# Design review: a nanobody against an Arsenicicoccus DUF6504 protein

The starting design was a 122-residue nanobody, modelled against a DUF6504 domain-containing protein from Arsenicicoccus, possibly a single domain of it. All structures and binding outcomes here came from computation, and none was measured.

Target sequence: MRRCEDTIEVRYELRQEGRPVQFIWRGRLYDVRSVVDHWRERRPWWREVPDTRSITPADLEEEVWRVEAAPGRSGSLGVYDLAVRGSRWQLVRLSD

Starting binder: QVQLQESGGGLVQPGGSLRLSCSASGSTSNILLMGWYRQALGKQRELVANILSTGSTYYIDSVKGRFTISRDNAKNMVYLQMNSLKPEDTAVYFCNADEAVLRPGEPSDEYWGQGTQVTVSS

Folding the sequences together gives this model.
């Protein structure tokens, strides 16, 4: 899978642990067709940020959803890793 | 069903301006994303700009700073203000709308207008 660091907007189901339903990436709407897996990652994202901030254990964790998704009914199906930390979502890996 | 109708295309000189309008009618309550694509002769249709129901916008690099997309949710209208037009902006411009998914796992419906011609000619 290729790496990515794009901020995305995600619609999700609150009652299903925040399971993604749709996301918008580079102006296109993607429909989540299935959830392949989900897990928690500790990412050293603070190494890309100046050392002027306090970092807590919660700042190190993000939840990752691996999904199969396509842009529209006839779009090509791809695999996307959607990471969430707090209320912020990113597309972190893809294979389309 | 949703029907989209574009208007506002035409012929303009380089550096000129046009404002495109798109009206949505029918079952419009679930439209999440509206926007504009364009297709130049012999080329693939490409995204130009999109706007979410919340007002968030996206533009491709070649139009940033020149084009502005806006939306009136109460009237189900989307507008594309096109300034500083260049010959390379010549294309048929299509309005597009995508719906929020009503059931998880189902593909959303997408809708297209018939297109409006924009010609930028020196």
């Amino acid at each position: 899978m290729r790496r990515c660091e794009d901020t995305i907007e995600v619609r999700y189901e609150l009652r299903q642990e925040g399971r993604p339903v749709q996301f918008i990436w580079r102006g296109r709407l993607y429909d989540v067709r299935s959830v392949v897996d989900h897990w928690r990652e500790r990412r050293p994202w603070w190494r890309e940020v100046p050392d002027t901030r306090s970092i807590t254990p919660a700042d190190l964790e993000e939840e990752v959803w691996r999904v199969e998704a396509a842009p529209g009914r006839s779009g090509s199906l791809g695999v996307y890793d959607l990471a969430v930390r707090g209320s912020r979502w990113q597309l972190v890996r893809l294979s389309d | 069903q949703v029907q989209l109708q574009e208007s506002g295309g035409g012929l303009v000189q380089p550096g000129g301006s046009l404002r495109l309008s798109c009206s949505a009618s029918g079952s419009t309550s679930n439209i999440l994303l509206m926007g504009w694509y364009r297709q130049a002769l012999g080329k693939q249709r490409e995204l130009v700009a999109n706007i979410l129901s919340t007002g968030s916008t996206y533009y491709i690099d070649s139009v940033k700073g020149r084009f502005t997309i806006s939306r009136d949710n109460a009237k189900n209208m989307v507008y594309l203000q096109m300034n500083s037009l260049k010959p390379e902006d010549t294309a048929v411009y299509f309005c597009n709308a995508d719906e929020a998914v009503l059931r998880p796992g189902e593909p959303s419906d997408e809708y297209w207008g018939q297109g409006t011609q924009v010609t930028v000619s020196s």

Numbering ran sequentially along each chain, without an antibody scheme. In the binder's CDR1, Leu32 rested against target Arg11 and Leu29. CDR2 and framework Leu47 covered target Ile24, Arg26 and Gly27, and binder Ser56 hydrogen-bonded to target Glu9. CDR3 stretched across target Arg11, Glu13, Gln22, Leu29 and Asp31, and its Asp109 formed a salt bridge with target Arg73.

Each mutant was made from, and compared with, the best design so far, called the incumbent.

## Leucine 33 to glutamine

Binder Leu33, in CDR1, only grazed target Gly27 and Leu29. The glutamine mutant, built from the starting design, was predicted to be by far the weaker binder. It had no reliable placement on the target. Such slight contacts did not explain the loss, though leucine may have supported the binder's own loop.

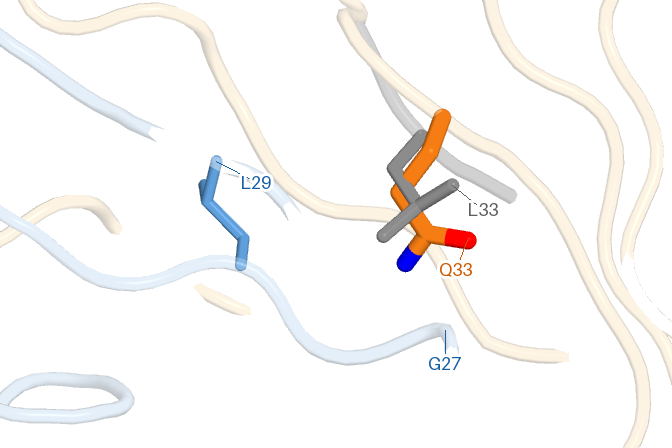
Binder leucine 33 to glutamine near target Gly27 and Leu29, with the old side chain gray, the new one orange and target residues blue. Only one of the repeated predictions is pictured each time, with dashes for its possible hydrogen bonds; the text follows the consensus of the predictions, so the two can differ.

## Serine 108 to asparagine

Binder Ser108, in CDR3, hydrogen-bonded to target Asp31 through both backbone and side chain. Where asparagine replaced it, predicted affinity fell steeply, and no dependable pose emerged. Asparagine can also donate hydrogen bonds, but its longer amide probably could not reproduce the close fit of the hydroxyl.

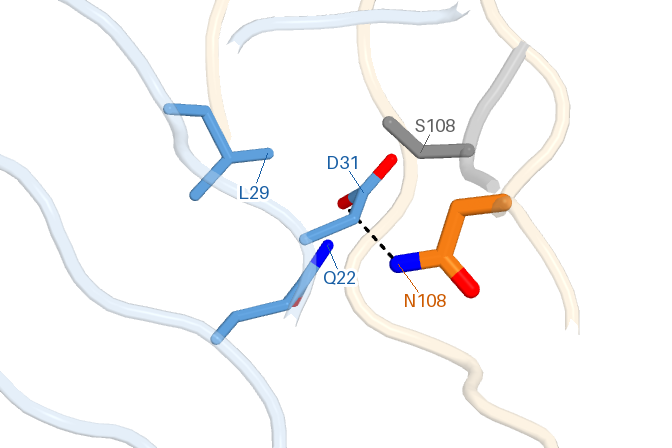
Serine 108 to asparagine, with target Gln22, Leu29 and Asp31.

## Leucine 32 to tyrosine and leucine 52 to isoleucine

Binder Leu32 touched target Arg11 and Leu29, while Leu52, in CDR2, touched target Ile24. Once both changes were made, the modelled interaction was strengthened, and this mutant became the incumbent.

Tyr32 kept the old contacts and added Ile24. Ile52 lay against target Glu9 instead, and binder Ser56 lost its hydrogen bond to that residue. A broad ring could plausibly span the nonpolar side chains and the arginine stem, but neither change could be credited alone.

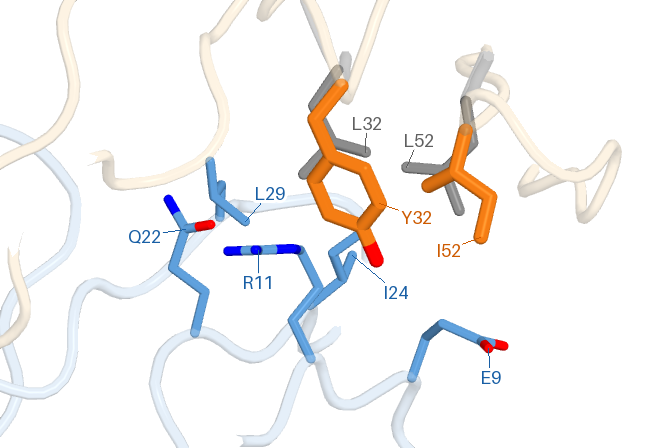
Leucine 32 to tyrosine and leucine 52 to isoleucine, with target Glu9, Arg11, Gln22, Ile24 and Leu29.

## Alanine 100 to serine

Binder Ala100, in CDR3, sat against target Arg11. The serine mutant was predicted to roughly preserve affinity and was not carried forward.

Serine kept that contact. Elsewhere, binder Val101 gained a backbone hydrogen bond to Arg11, and Pro104 reached target Arg19 and Val32, without evident benefit. Either small side chain seemed to fit.

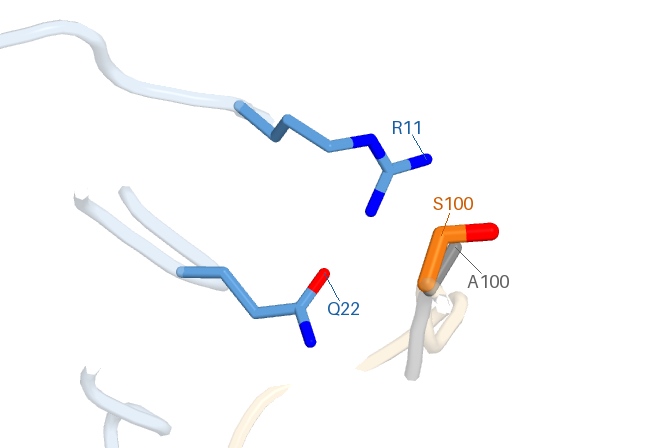
Alanine 100 to serine, with target Arg11 and Gln22.

## Glutamate 99 to arginine

Binder Glu99 hydrogen-bonded to target Gln22 through its backbone. In the model, arginine appeared to leave the binder worse at binding the target.

That bond survived, binder Val101 and Gly105 gained backbone bonds to target Arg11 and Val32 respectively, and Pro104 met target Arg19. The contacts therefore did not explain the decline. Reversing a negative charge may have been unfavorable against this arginine-rich target.

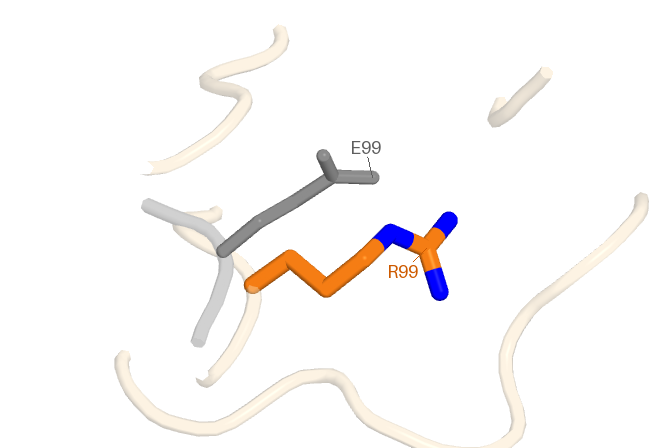
Glutamate 99 to arginine, with no target residue close enough to be drawn.

## Tyrosine 32 to leucine and glycine 105 to aspartate

Binder Tyr32 covered target Arg11, Ile24 and Leu29, while Gly105, in CDR3, brushed target Val32 and Arg33. With both changes in place, the target was predicted to be engaged less well than by the incumbent.

Leu32 gave up Ile24, which binder Ile52 picked up, and the bond from Ser56 to target Glu9 returned. Asp105 formed a salt bridge with target Arg19. These gains apparently could not offset losing the ring, the glycine or both.

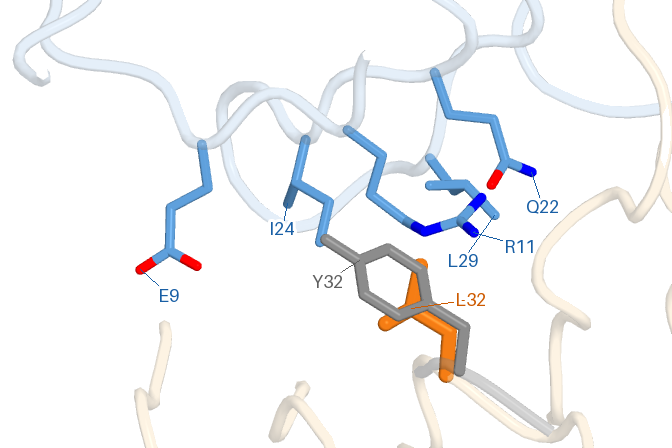
Tyrosine 32 to leucine, with target Glu9, Arg11, Gln22, Ile24 and Leu29.

## Asparagine 50 to tyrosine and valine 101 to tryptophan

Binder Asn50, in CDR2, hydrogen-bonded to the backbone of target Gly27. Val101 nestled against target Val21 and Gln22, with a backbone bond to the latter. Built from the incumbent, the double mutant was predicted to be much the weaker binder.

The model could not place it with any certainty. Either large ring might have crowded a close-fitting site, and tyrosine also removed the amide that had met Gly27.

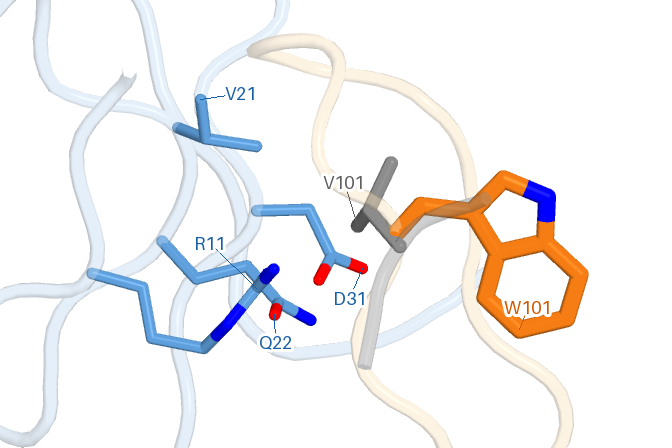
Valine 101 to tryptophan, laid onto the earlier design's pose, with target Arg11, Val21, Gln22 and Asp31.

## Tyrosine 32 to serine and isoleucine 52 to arginine

Binder Tyr32 spanned target Arg11, Ile24 and Leu29, and Ile52 leaned on target Glu9. Where both were replaced, predicted affinity dropped sharply, with no trustworthy pose.

Arginine might have paired with Glu9, but it also brought bulk, while serine removed most of the surface at position 32. Their separate costs could not be told apart.

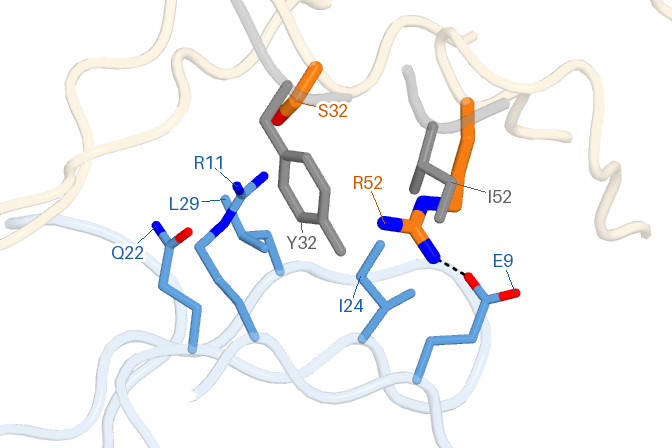
Tyrosine 32 to serine and isoleucine 52 to arginine, with target Glu9, Arg11, Gln22, Ile24 and Leu29.

## Tyrosine 32 to valine

Here binder Tyr32, lying across target Arg11, Ile24 and Leu29, was changed alone. Once valine was introduced, the modelled interaction was undermined.

Of those partners, valine kept only Leu29. Binder Leu33 met target Arg28, Ile52 met Ile24, and Gly105 bonded to the target's Val32 backbone, without making up the loss. This single change suggested that position 32 needed reach as well as nonpolar character.

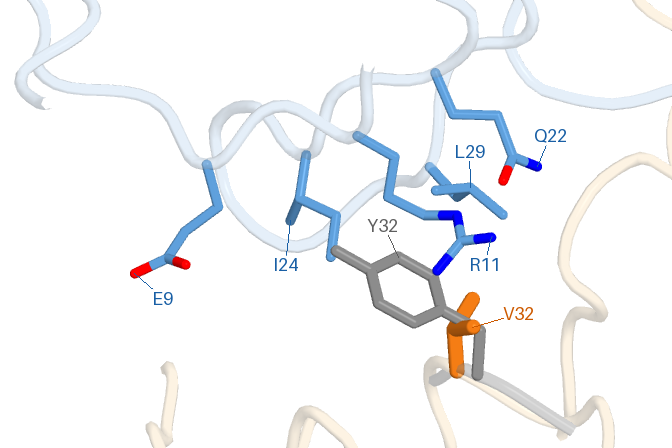
Tyrosine 32 to valine, with target Glu9, Arg11, Gln22, Ile24 and Leu29.

## Valine 101 to isoleucine

Binder Val101 contacted target Val21 and Gln22 and made a backbone bond to Gln22. Isoleucine was predicted to be about neutral for affinity, so the incumbent stayed.

It retained those contacts, touched target Asp31 and added a backbone bond to target Arg11. Binder Pro104 and Gly105 engaged the target further, while Pro107 lost target Arg73. An extra carbon seemed to be tolerated without being useful.

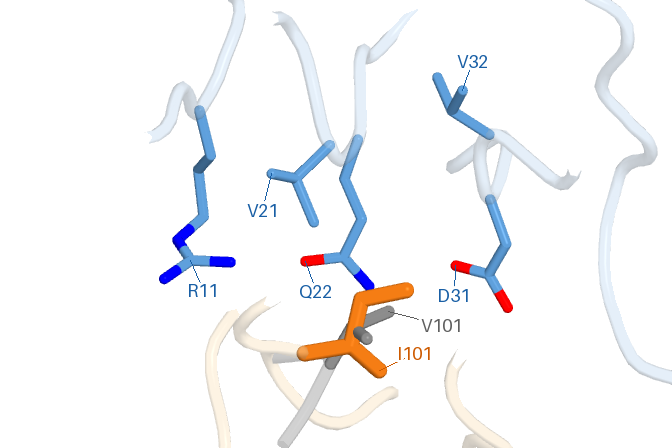
Valine 101 to isoleucine, with target Arg11, Val21, Gln22, Asp31 and Val32.

## Isoleucine 52 to phenylalanine

Binder Ile52 rested on target Glu9. In the model, phenylalanine appeared to leave the binder far worse at binding, and no credible pose was found. Leucine and isoleucine had both been accommodated here, so the larger, rigid ring probably did not fit.

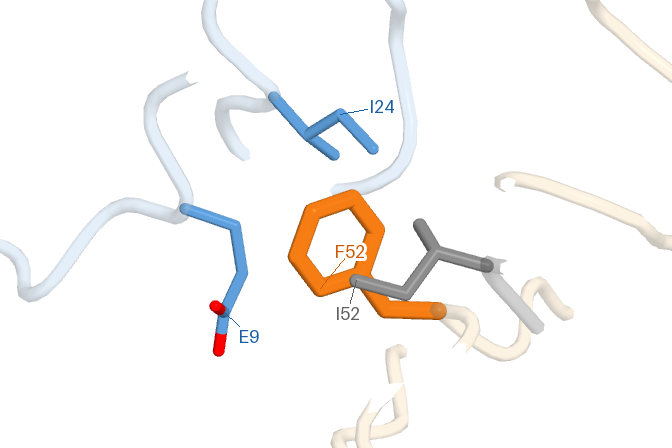
Isoleucine 52 to phenylalanine, with target Glu9 and Ile24.

## Glutamate 106 to glutamine

Binder Glu106, in CDR3, made only glancing contact with target Asp31. With glutamine in place, the target was predicted to be engaged about as well as by the incumbent, which was retained.

Gln106 had no consistent partner, although the backbone bonds from binder Val101 to target Arg11 and from Gly105 to target Val32 reappeared. The charge at this peripheral position seemed to matter little.

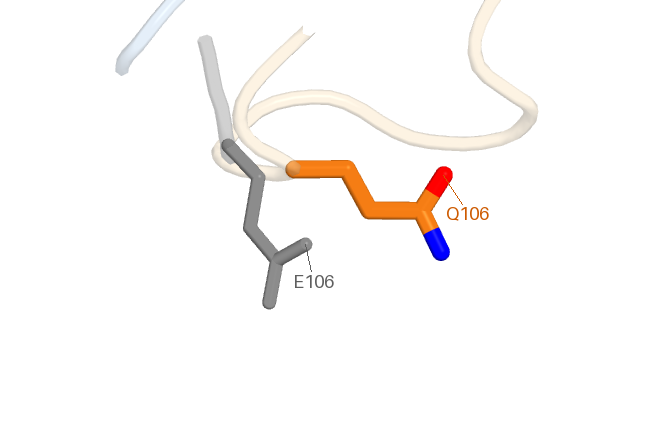
Glutamate 106 to glutamine, with no target residue close enough to be drawn.

## Proline 104 to valine

Binder Pro104, in CDR3, just skimmed target Glu13. Built from the incumbent, the valine mutant was predicted to be the stronger binder and took its place.

Val104 settled among target Arg19, Val21, Val32 and Ser34. The backbone bonds from binder Val101 and Gly105 formed again, but they had also appeared in mutants that did no better. The likelier explanation was a branched side chain filling a partly nonpolar patch, perhaps helped by release from proline's backbone constraint.

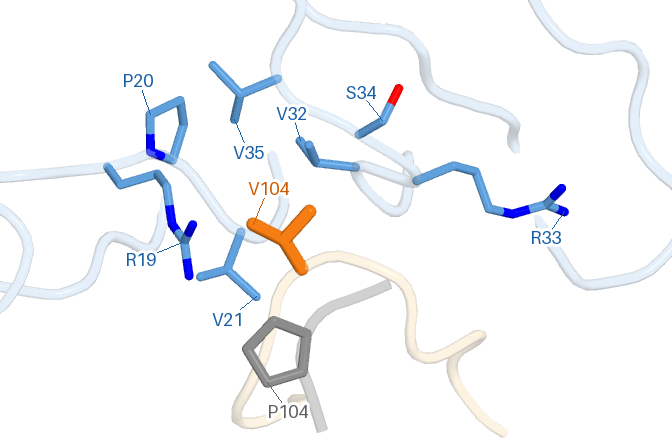
Proline 104 to valine, with target Arg19, Pro20, Val21, Val32, Arg33, Ser34 and Val35.

## Leucine 102 to methionine

Binder Leu102 lay at the fringe of target Glu13 and Val21. Where methionine was substituted, predicted affinity was essentially preserved, and the change was not kept. Methionine brushed the same residues and target Arg11, probably too lightly to matter.

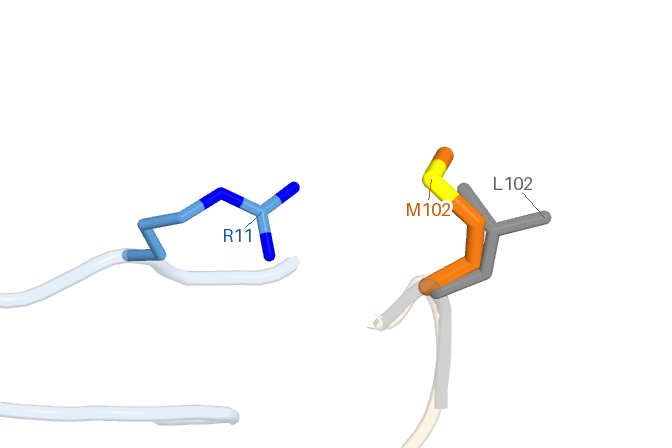
Leucine 102 to methionine, with target Arg11.

## Proline 107 to isoleucine

Binder Pro107, in CDR3, lay against target Arg73. Once it became isoleucine, the modelled interaction was strengthened, making this mutant the incumbent.

Ile107 held Arg73 and also reached target Arg33. Arginine has a nonpolar stem beneath its charged tip, and the larger hydrocarbon side chain plausibly covered more of that surface.

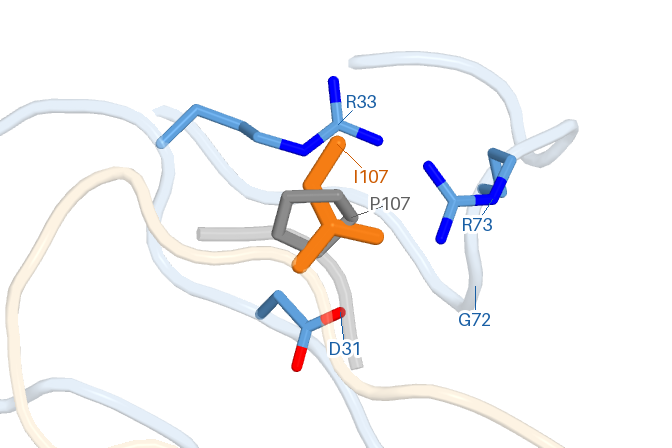
Proline 107 to isoleucine, with target Asp31, Arg33, Gly72 and Arg73.

## Glycine 105 to phenylalanine

Binder Gly105 now made a backbone-to-backbone hydrogen bond with target Val32. The phenylalanine mutant was predicted to lower affinity.

The bond persisted and the ring found no new partner, so the contacts left the loss unexplained. The loop may have needed a backbone shape that glycine adopts more easily, which would also fit the earlier mutant containing aspartate here.

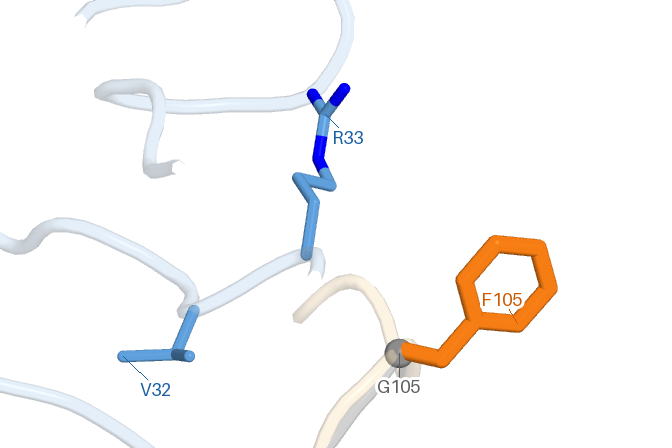
Glycine 105 to phenylalanine, with target Val32 and Arg33.

## Tyrosine 32 to lysine

Binder Tyr32 still bridged target Arg11, Ile24 and Leu29. In the model, lysine appeared to leave the binder worse at binding the target.

Lys32 touched only Ile24, while binder Leu33 gained target Arg28 and Ile52 gained Ile24. Lysine had length but lacked the ring's breadth, and its positive charge may have been unwelcome near Arg11.

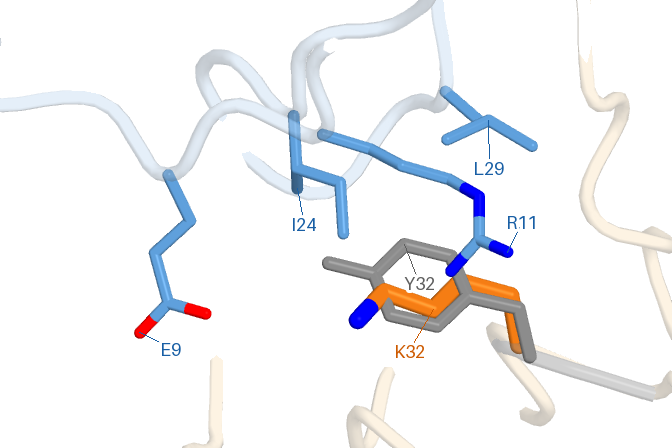
Tyrosine 32 to lysine, with target Glu9, Arg11, Ile24 and Leu29.

## The final design and what the target wanted

The best design carried leucine 32 to tyrosine, leucine 52 to isoleucine, proline 104 to valine and proline 107 to isoleucine. It was predicted to bind far better than the start, with a confidently modelled interface.

Final binder: QVQLQESGGGLVQPGGSLRLSCSASGSTSNIYLMGWYRQALGKQRELVANIISTGSTYYIDSVKGRFTISRDNAKNMVYLQMNSLKPEDTAVYFCNADEAVLRVGEISDEYWGQGTQVTVSS

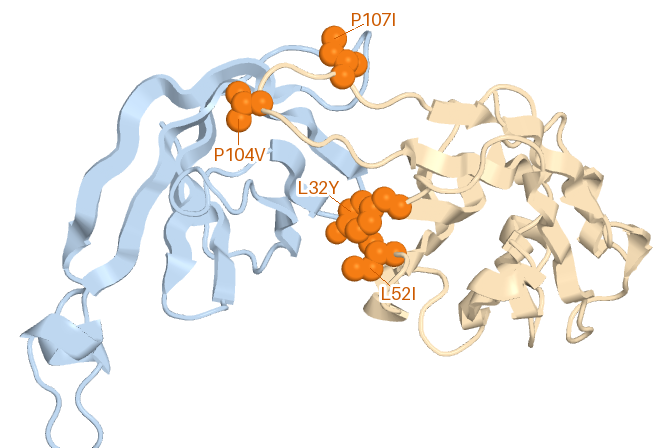
The whole final complex, with the target pale blue, the binder pale orange and side chains differing from the start as orange spheres.

The predictions favored well-fitted, largely nonpolar side chains at the main packing sites. Binder position 32 did best with tyrosine across target Arg11, Ile24 and Leu29. Position 104 favored valine against target Arg19, Val21, Val32, Ser34 and Val35, and position 107 favored isoleucine against target Arg33 and Arg73. Positions 52 and 101 suited medium aliphatic residues.

Polar contacts framed that packing: binder Asn50 to target Gly27, Ser56 to Glu9, Ser108 to Asp31 and Asp109 to Arg73. The CDR3 backbone added bonds to target Arg11, Glu13, Gln22 and Val32. Conservative changes at binder positions 100, 101, 102 and 106 made little predicted difference.

The predictions favored keeping binder Leu33, Gly105 and Ser108, and avoiding phenylalanine at 52, small residues at 32, positive charge at 32 or 99, and large rings at 50 and 101 together. Extra hydrogen bonds or salt bridges alone were a poor guide to predicted improvement.